# Side-chain chemistry of a minibinder for a Paenibacillus bZIP transcription factor

This site on a Paenibacillus bZIP transcription factor poses a mixed chemical problem. A long helix presents hydrophobic side chains among charged and polar ones, while neighboring strands and acidic loops offer both greasy patches and backbone groups. The binder, an 85-residue protein with three helices, has to cover the nonpolar surface without stranding the polar groups. All structures and binding outcomes here are predictions, with no affinity measurements behind them.

Target sequence: MYVIFYEYIGGTKGRVRGWKEPEDDEPDYDLMFVLVDELPELYRDGNVSYVDINTGDITFEPIPQPEPSGETLPDKVDRLEQENAQLRGQIEGANAEVARLNDDFTAFLEEYYLGGA

Starting binder: SMTKSEKFYELLKEGKKNPKDKKERKKLLLQIFNVYLQIVGLVISMLSYYLKQNGYKDKKYKSYLKEAKKQYKKFKKLEKKVKKQ

Co-folded model of the target and the binder:
């Protein structure tokens, strides 16, 4: 199991910032992260690396050239507010899903692997 | 490509068959722990990002983050206990 650190950049996409192998007594991470089974290719020369926050899949895009922005300040505020609302919805759904998985995993452990021992 | 939640339930279904081989049961159980912890880790990451952008005054999402971290630590400790058996 490996930890991939990222900066969230919207939707389900994070910009890869680093990685490590977790240790038994390590403290809580302060950075945004995803866990993966096996360490994938994380870096490619001349590219920016992204992680899909839901799957842990890595993609690469060439380092972009700067382009002029046509976005006004009011449009930026509107976009950021919409992105924030979408993130809240995603968090509510994901948190509810984790609660369900926790219940199902706990019941499984009690009946099939821990409770019977 | 299968989502992590779909993978979790597929593995759980295999675990409910209660394989007789002790090593096979341990391997399957550790796979379930691994997928579960990846899913909880994602939720922690989304919550941490949200709170960083919106200030740590949002009590609802602070509570979600605290609970998610608690569940992560609990199951990580259980996973390590299983690895040592």
């Amino acid at each position: 199991m490996y930890v991939i650190f990222y900066e969230y950049i919207g939707g389900t996409k994070g910009r890869v910032r680093g990685w490590k192998e977790p240790e038994d007594d390590e403290p809580d991470y302060d950075l945004m992260f995803v866990l993966v089974d096996e360490l994938p290719e994380l870096y490619r020369d001349g590219n920016v690396s992204y992680v899909d926050i839901n799957t842990g899949d890595i993609t690469f895009e060439p380092i972009p050239q700067p382009e002029p922005s046509g976005e006004t300040l009011p449009d930026k505020v509107d976009r950021l507010e919409q992105e924030n609302a979408q993130l809240r919805g995603q968090i509510e759904g994901a948190n509810a899903e984790v609660a369900r998985l926790n219940d199902d995993f706990t019941a499984f452990l009690e009946e099939y692997y821990l409770g019977g021992a | 490509s299968m989502t992590k939640s779909e993978k979790f339930y597929e593995l759980l279904k295999e675990g409910k068959k209660n394989p007789k081989d002790k090593k096979e049961r341990k391997k399957l159980l550790l796979q379930i722990f691994n997928v579960y912890l990846q899913i909880v880790g994602l939720v922690i990451s989304m919550l941490s990002y949200y709170l960083k952008q919106n200030g740590y005054k949002d009590k609802k999402y602070k509570s979600y983050l605290k609970e998610a971290k608690k569940q992560y630590k609990k199951f990580k400790k259980l996973e390590k206990k299983v690895k040592k058996q």

Each step makes replacements in the binder and is compared with the parent sequence, the best design up to that point.

## Step 1: Arg25Met, Gln38Tyr, Ser45Gln

These helix 2 replacements leave predicted binding about level. Tyr38 trades a hydrogen bond to target Asp37 for bonds to target Tyr6 and the Ile53 backbone. Gln45 loses serine's bond to the target Phe33 backbone, and the binder shifts, with Met25 meeting target Tyr112 instead of Tyr113.

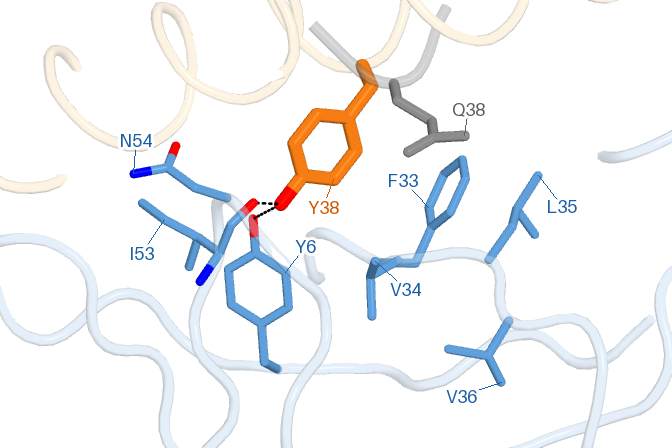
Gln38Tyr near target Tyr6, Val34 and Ile53, with the old side chain gray, the new one orange and target residues blue. Here and below, any dashes link polar atoms that lie close in one sampled model; a bond that most other predictions lack is treated as absent in the text.

## Step 2: Ser45Ala, Leu47Val

The calculation has no preference between this pair and the parent sequence. Alanine cannot make serine's hydrogen bond but still touches target Met32, and the shorter Val47 still reaches target Ile91. Smaller side chains seem tolerated here.

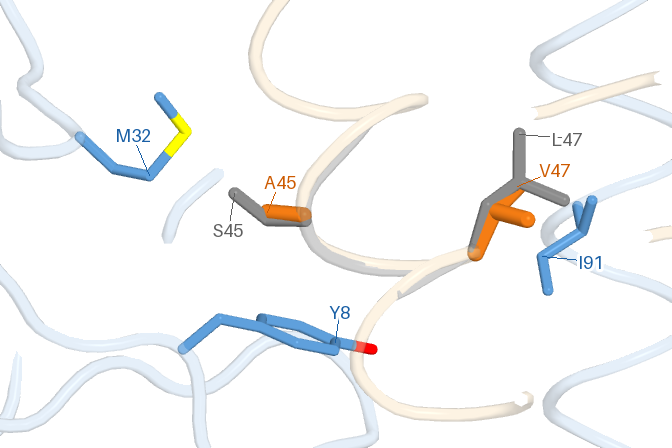
Ser45Ala and Leu47Val with target Tyr8, Met32 and Ile91, the old binder overlaid on the new pose.

## Step 3: Asn34Asp, Leu37Asn, Val43Ile

Predicted binding holds steady. Ile43 extends valine's contact with target Ala94 and Val98 to Ile91 and Asn95. Asp34 loses the hydrogen bond to target Asp37, unsurprisingly for another acid, while binder position 37 stays peripheral.

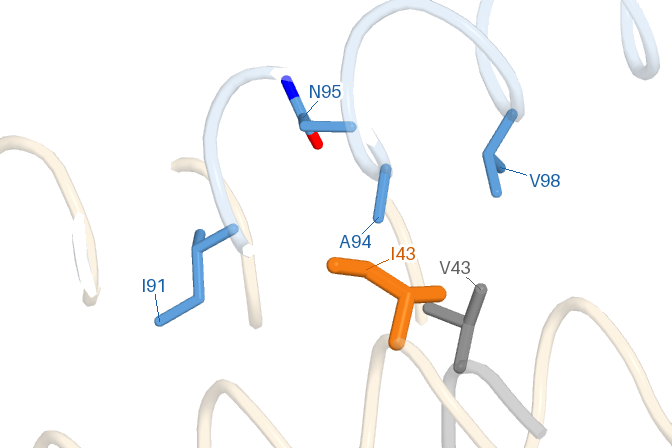
Val43Ile beside target Ile91, Ala94, Asn95 and Val98.

## Step 4: Ile32Val, Ser45Phe

This pair is neither favored nor disfavored by the calculation. Val32 keeps target Phe105 but no longer reaches Phe108. Phe45 exchanges serine's hydrogen bond for contact with target Tyr8, Tyr29 and Leu31, so there is apparently room for a ring.

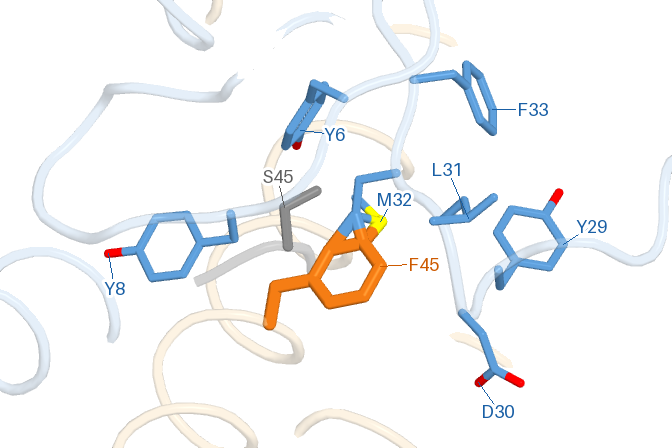
Ser45Phe among target Tyr8, Tyr29, Leu31 and Met32.

## Step 5: Ile44Ser, Gln71Arg

The predicted effect is negligible. Ser44 gives up isoleucine's contact with target Phe33. On helix 3, Arg71 lies along target Val98, Ala99 and Asn102, without glutamine's hydrogen bond to Asn102.

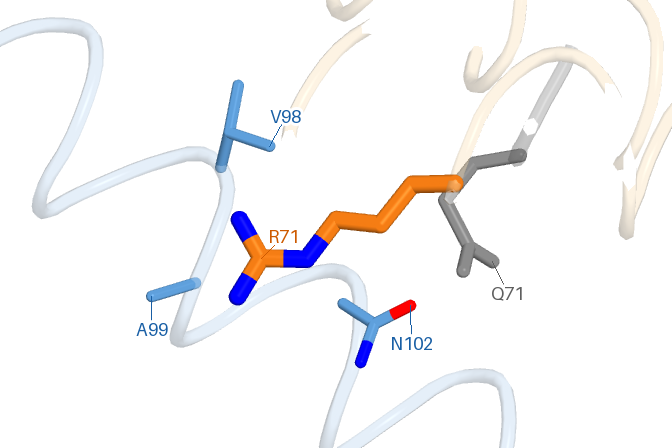
Gln71Arg beside target Val98, Ala99 and Asn102.

## Step 6: Leu42Lys, Lys60Arg, Lys69Phe

The calculation rates this set alongside the parent sequence. Lys42 stays against target Ile53 and adds a hydrogen bond to target Asn54. Arg60 preserves the salt bridge to target Glu92, as expected when one positive side chain replaces another, and Phe69 finds no stable partner.

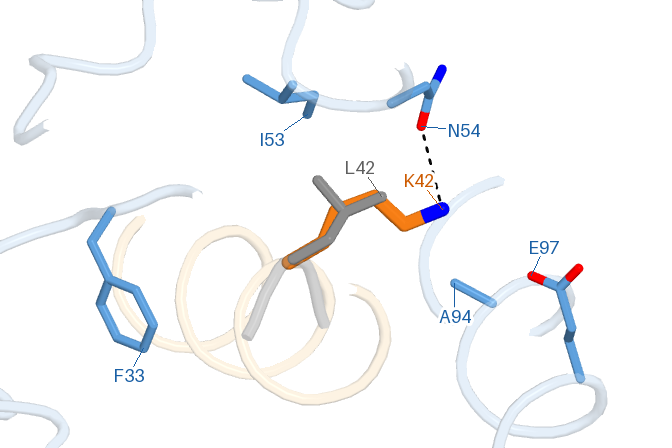
Leu42Lys near target Ile53 and Asn54.

## Step 7: Ser5Glu, Lys16Asn, Leu42Asp, Tyr49Asp

Together these make little difference to predicted binding. On helix 1, Glu5 pairs with target Arg100 but sits close to the like-charged Glu97, and Asn16 retains only target Phe108. Asp42 hydrogen-bonds to target Tyr8, while Asp49 abandons the ring's contacts with target Tyr8, Met32 and Leu87. A shift in pose may help absorb these losses.

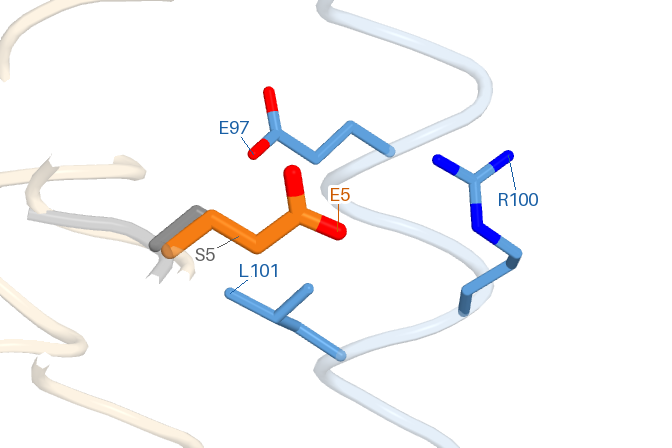
Ser5Glu with target Glu97, Arg100 and Leu101, the old binder overlaid on the new pose.

## Step 8: Arg25Glu, Tyr36Glu, Asn54Ile

This combination is strongly disfavored by the calculation and is dropped. No reliable binding arrangement emerges, so only the old contacts can be read. Tyr36 covers target Leu101 and Phe105 and hydrogen-bonds to Asn102; binder Arg25 touches target Tyr113, and binder Asn54 bonds to target Asn84. Burying glutamate against hydrophobic residues is a plausible cost, though its effect is not isolated.

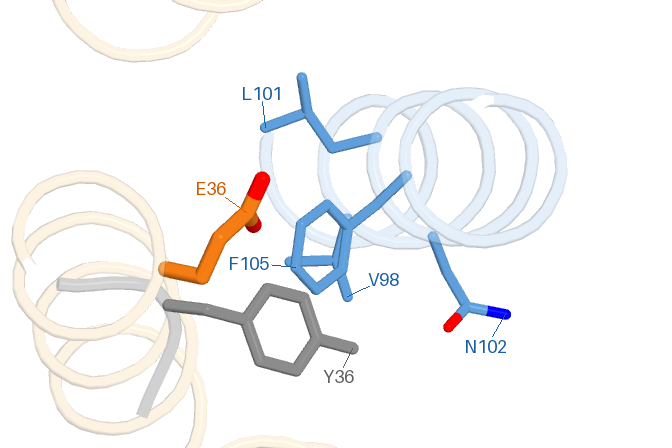
Tyr36Glu at the site of target Val98, Leu101, Asn102 and Phe105.

## Step 9: Leu42Tyr, Gln53Arg

This pair is predicted to strengthen binding, and both replacements enter the parent sequence. Tyr42 keeps leucine's contact with target Ile53, adds Tyr8, and hydrogen-bonds to target Gln90 and the Gly11 backbone. Late in helix 2, Arg53 forms a salt bridge with target Glu83, where glutamine had no lasting partner. Either could account for the gain.

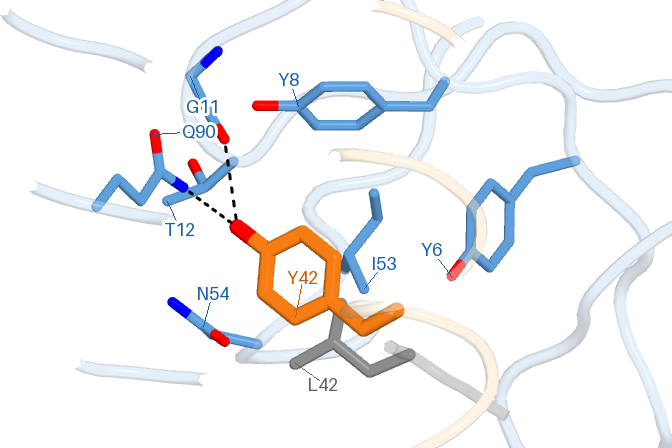
Leu42Tyr among target Tyr8, Gly11, Ile53 and Gln90.

## Step 10: Tyr49Phe, Phe75Tyr

Moving a hydroxyl between these positions is predicted to weaken binding, so neither replacement is kept. Phe49 loses the hydrogen bond to the target Ile9 backbone and leans toward Met32. Tyr75 bonds to target Asn102 and Thr106 but loses Leu109. New hydrogen bonds need not repay the cost of taking a hydroxyl out of water.

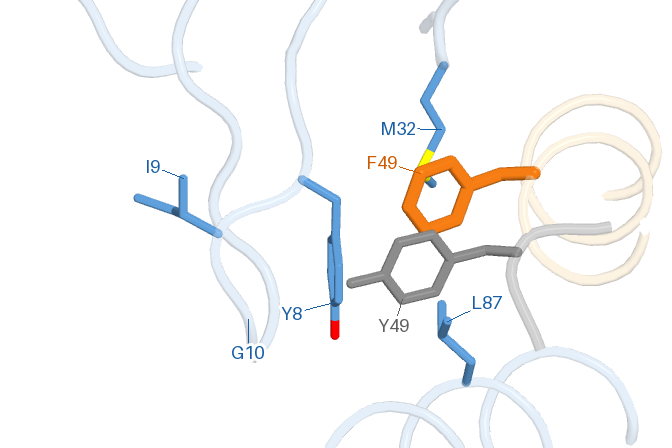
Tyr49Phe with target Tyr8, Ile9, Gly10, Met32 and Leu87.

## Step 11: Lys16Gly, Tyr49Asn

The calculation disfavors this pair, and the parent sequence stays. Gly16 loses target Tyr112 and only grazes Phe108; glycine also tends to destabilize helices. Asn49 leaves target Leu87 and the Tyr8 loop for Met32 as the pose moves. Since aspartate at 49 was tolerated in step 7, ring loss alone is an incomplete explanation.

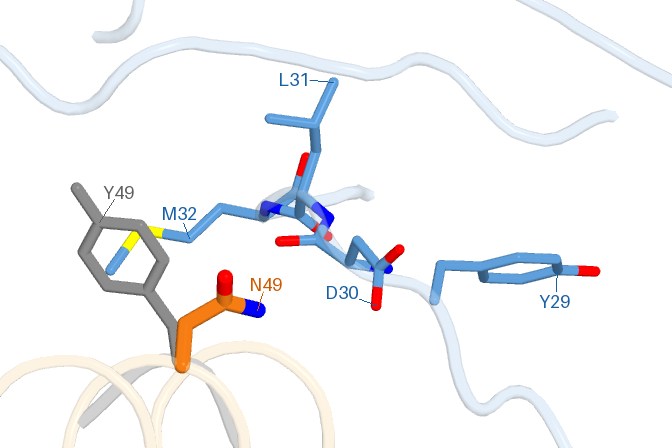
Tyr49Asn near target Leu31 and Met32, the old binder overlaid on the new pose.

## Step 12: Phe8Arg, Phe33Tyr

Weaker binding is predicted, and the pair is set aside. Arg8 leaves target Leu101 and Phe105 for a salt bridge with Asp37. Binder Tyr33 keeps target Phe105 but loses Leu109. Both changes uncover the same hydrophobic stretch, a likely reason for the decline.

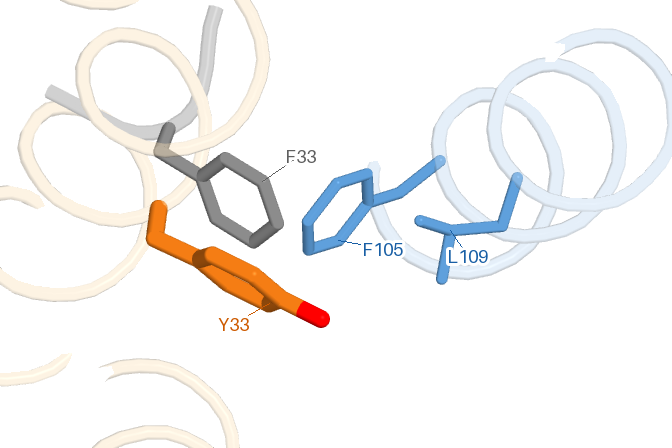
Phe33Tyr beside target Phe105 and Leu109.

## Step 13: Tyr9Arg, Gln38Asn, Tyr49Phe

These are disfavored by the calculation and go no further. Arg9 forms salt bridges with target Glu97 and Asp104, though close to the positive Arg100. The shorter Asn38 loses target Phe33 and the bond to the Leu35 backbone. Phe49 keeps its ring contacts but not the bond to target Ile9. The lost backbone bonds may contribute.

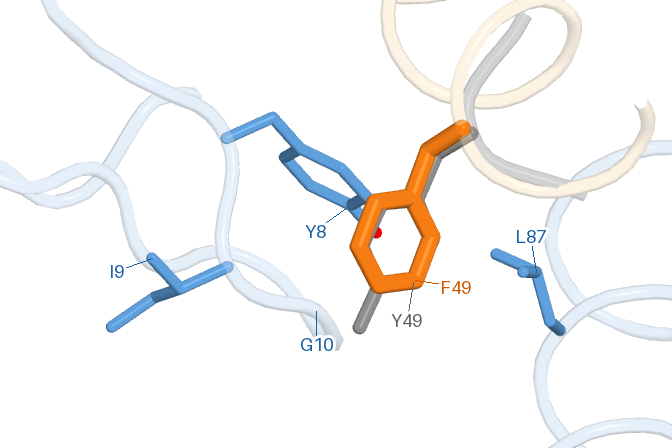
Tyr49Phe against target Tyr8, Ile9, Gly10 and Leu87.

## Step 14: Ile32Tyr, Phe33Tyr, Leu37Ile, Gly41Arg

This helix 2 set is predicted to weaken binding and is discarded. Tyr32 loses target Phe108, and Tyr33 loses both Phe105 and Leu109. Arg41 picks up target Phe33 as Ile37 releases it. Phe33Tyr again accompanies a decline, hinting that a hydroxyl suits this nonpolar patch poorly.

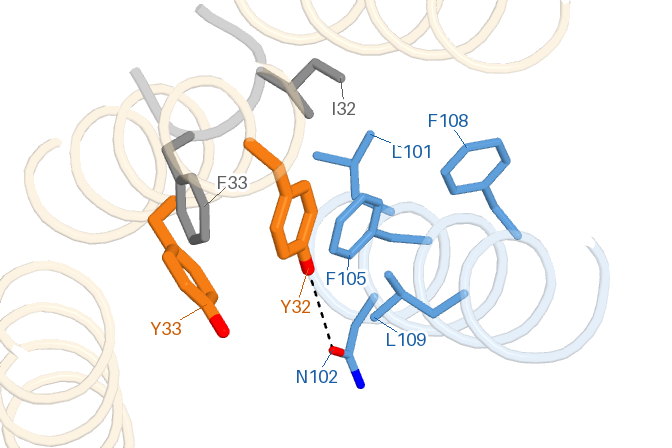
Ile32Tyr and Phe33Tyr near target Phe105, Phe108 and Leu109.

## Step 15: Ser5His, Tyr36Ser

Predicted binding is essentially unchanged. His5 touches target Glu97 without serine's hydrogen bond. Ser36 keeps target Phe105 but loses Leu101 and Asn102. The ring at 36 thus appears dispensable, so its removal alone probably does not explain step 8.

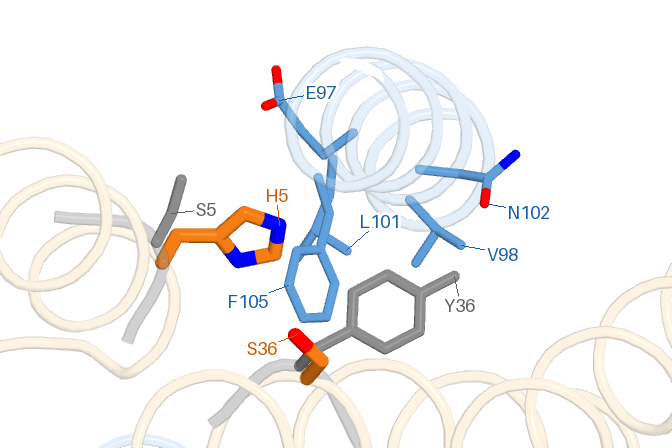
Tyr36Ser and Ser5His with target Glu97, Leu101, Asn102 and Phe105.

## Step 16: Tyr9Arg, Leu12Ser, Tyr42Ala, Gln71Thr

The calculation favors this set, which becomes the parent sequence. Arg9 trades target Leu101 and Asp104 for a salt bridge with Glu97, still near Arg100. Ser12 only brushes target Phe108, Ala42 surrenders tyrosine's hydrogen bonds, and position 71 remains marginal. The binder's N-terminal end gains bonds to target Asp57 and the Asn54 backbone, but these also appeared without benefit in step 15. The contacts do not readily explain the gain.

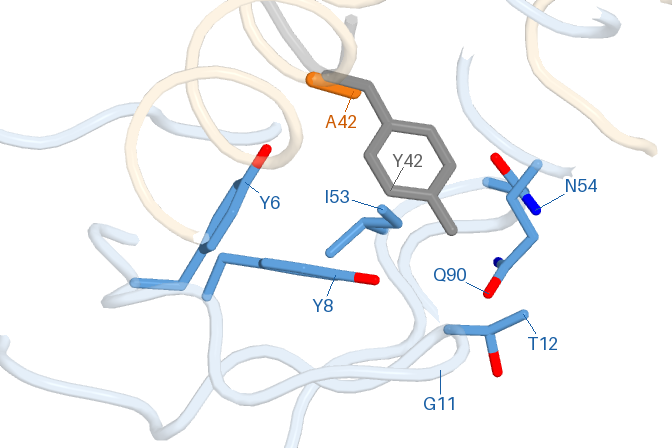
Tyr42Ala near target Tyr6, Tyr8, Gly11, Ile53 and Gln90.

## Step 17: Ser12Leu, Tyr49Phe

The calculation finds little to choose between this variant and the parent sequence, which stands. Leu12 recovers target Asp104 and Phe108, while Phe49 keeps its neighbors but loses the bond to the target Ile9 backbone. The effects may be small or may cancel.

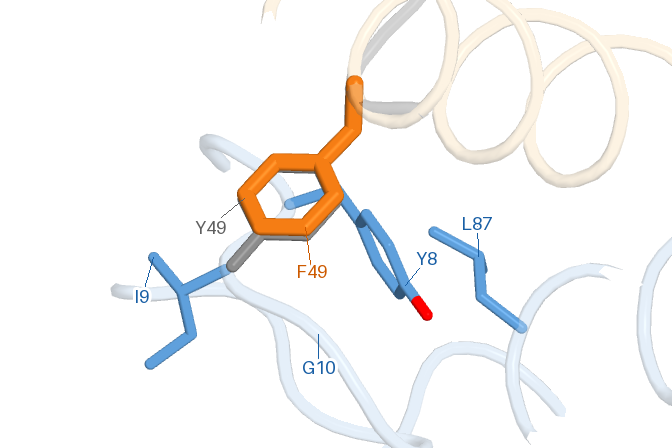
Tyr49Phe beside target Tyr8, Ile9, Gly10 and Leu87.

## Step 18: Asn34Ser, Val43Pro, Tyr49Phe

These replacements are predicted to strengthen binding and are carried forward. Ser34 hydrogen-bonds to target Asp37, and Phe49 settles among target Tyr8, Met32 and Leu87. Pro43 touches target Val98 as well as Ala94, while binder Tyr36 gains a bond to the Val98 backbone. Proline often bends a helix and may adjust the fit here. Phe49 has now accompanied losses, no change and a gain, so it cannot be credited alone.

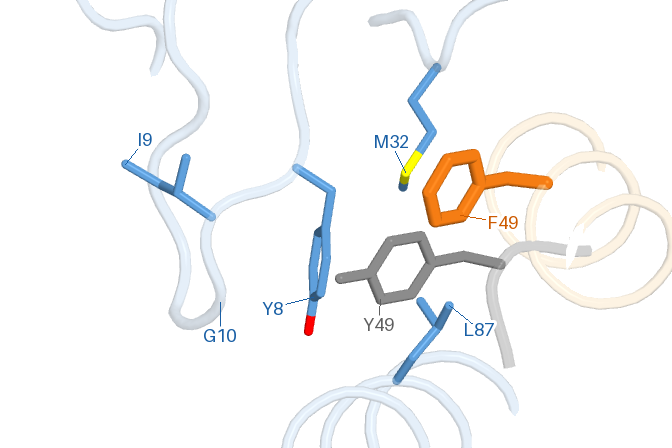
Tyr49Phe with target Tyr8, Met32 and Leu87.

## Step 19: Lys16Ile, Tyr50Phe

This pair is disfavored by the calculation and is not retained. Ile16 makes only glancing contact with target Phe108, which lysine lay against. Phe50 keeps target Asn84, Leu87, Arg88 and Ile91 but loses the hydrogen bond to Arg88. Binder Ser34 also loses target Asp37. The hydroxyl at 50 may matter, though it is not tested alone.

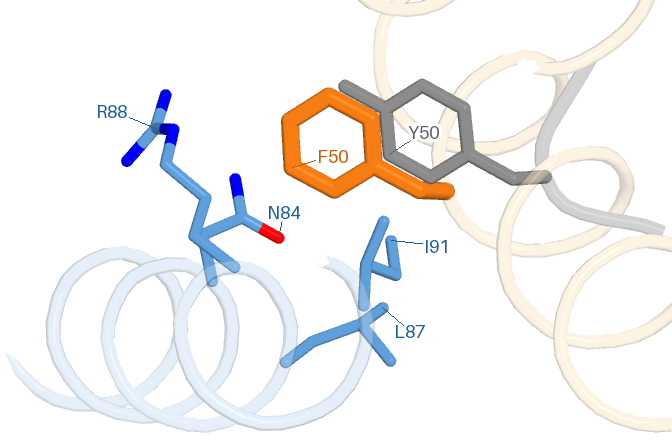
Tyr50Phe among target Asn84, Leu87, Arg88 and Ile91.

## The resulting binder

The best design comes from step 18 and is predicted to bind far better than the start, with a confidently modelled interface. It carries Tyr9Arg, Leu12Ser, Asn34Ser, Leu42Ala, Val43Pro, Tyr49Phe, Gln53Arg and Gln71Thr.

Final binder: SMTKSEKFRELSKEGKKNPKDKKERKKLLLQIFSVYLQIVGAPISMLSFYLKRNGYKDKKYKSYLKEAKKTYKKFKKLEKKVKKQ

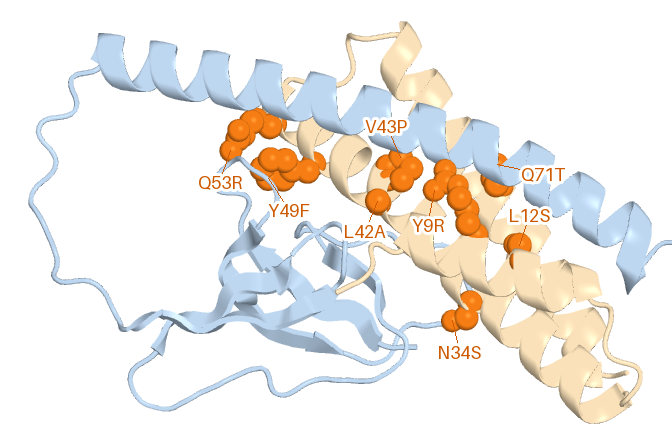
The whole final complex, with the target pale blue, the binder pale orange and side chains that differ from the start as orange spheres.

## What this target wants

The predictions favor hydrophobic cover along the target's long helix. Binder Phe8, Ile32, Phe33 and Phe75 gather around target Leu101, Phe105, Phe108 and Leu109. Binder Val40, Pro43, Met46, Leu47 and Phe49 continue the cover over target Val98, Ala94, Ile91 and Leu87. Tyrosines at binder positions 36 and 50 combine packing with hydrogen bonds to target Asn102 and Arg88, although 36 also tolerates serine.

Around this core, the favored design places positive side chains at 9, 53 and 60, opposite target Glu97, Glu83 and Glu92. Binder Ser34 and Gln38 supply hydrogen bonds to target Asp37. Positions 42 and 45 accept widely varied side chains.

The predictions argue for caution with charge at binder positions 8 and 36, added hydroxyls at 33 and 75, glycine or isoleucine at 16, a shorter side chain at 38, and loss of the hydroxyl at 50. Each warning comes from combined replacements, so each remains an inference about the individual position.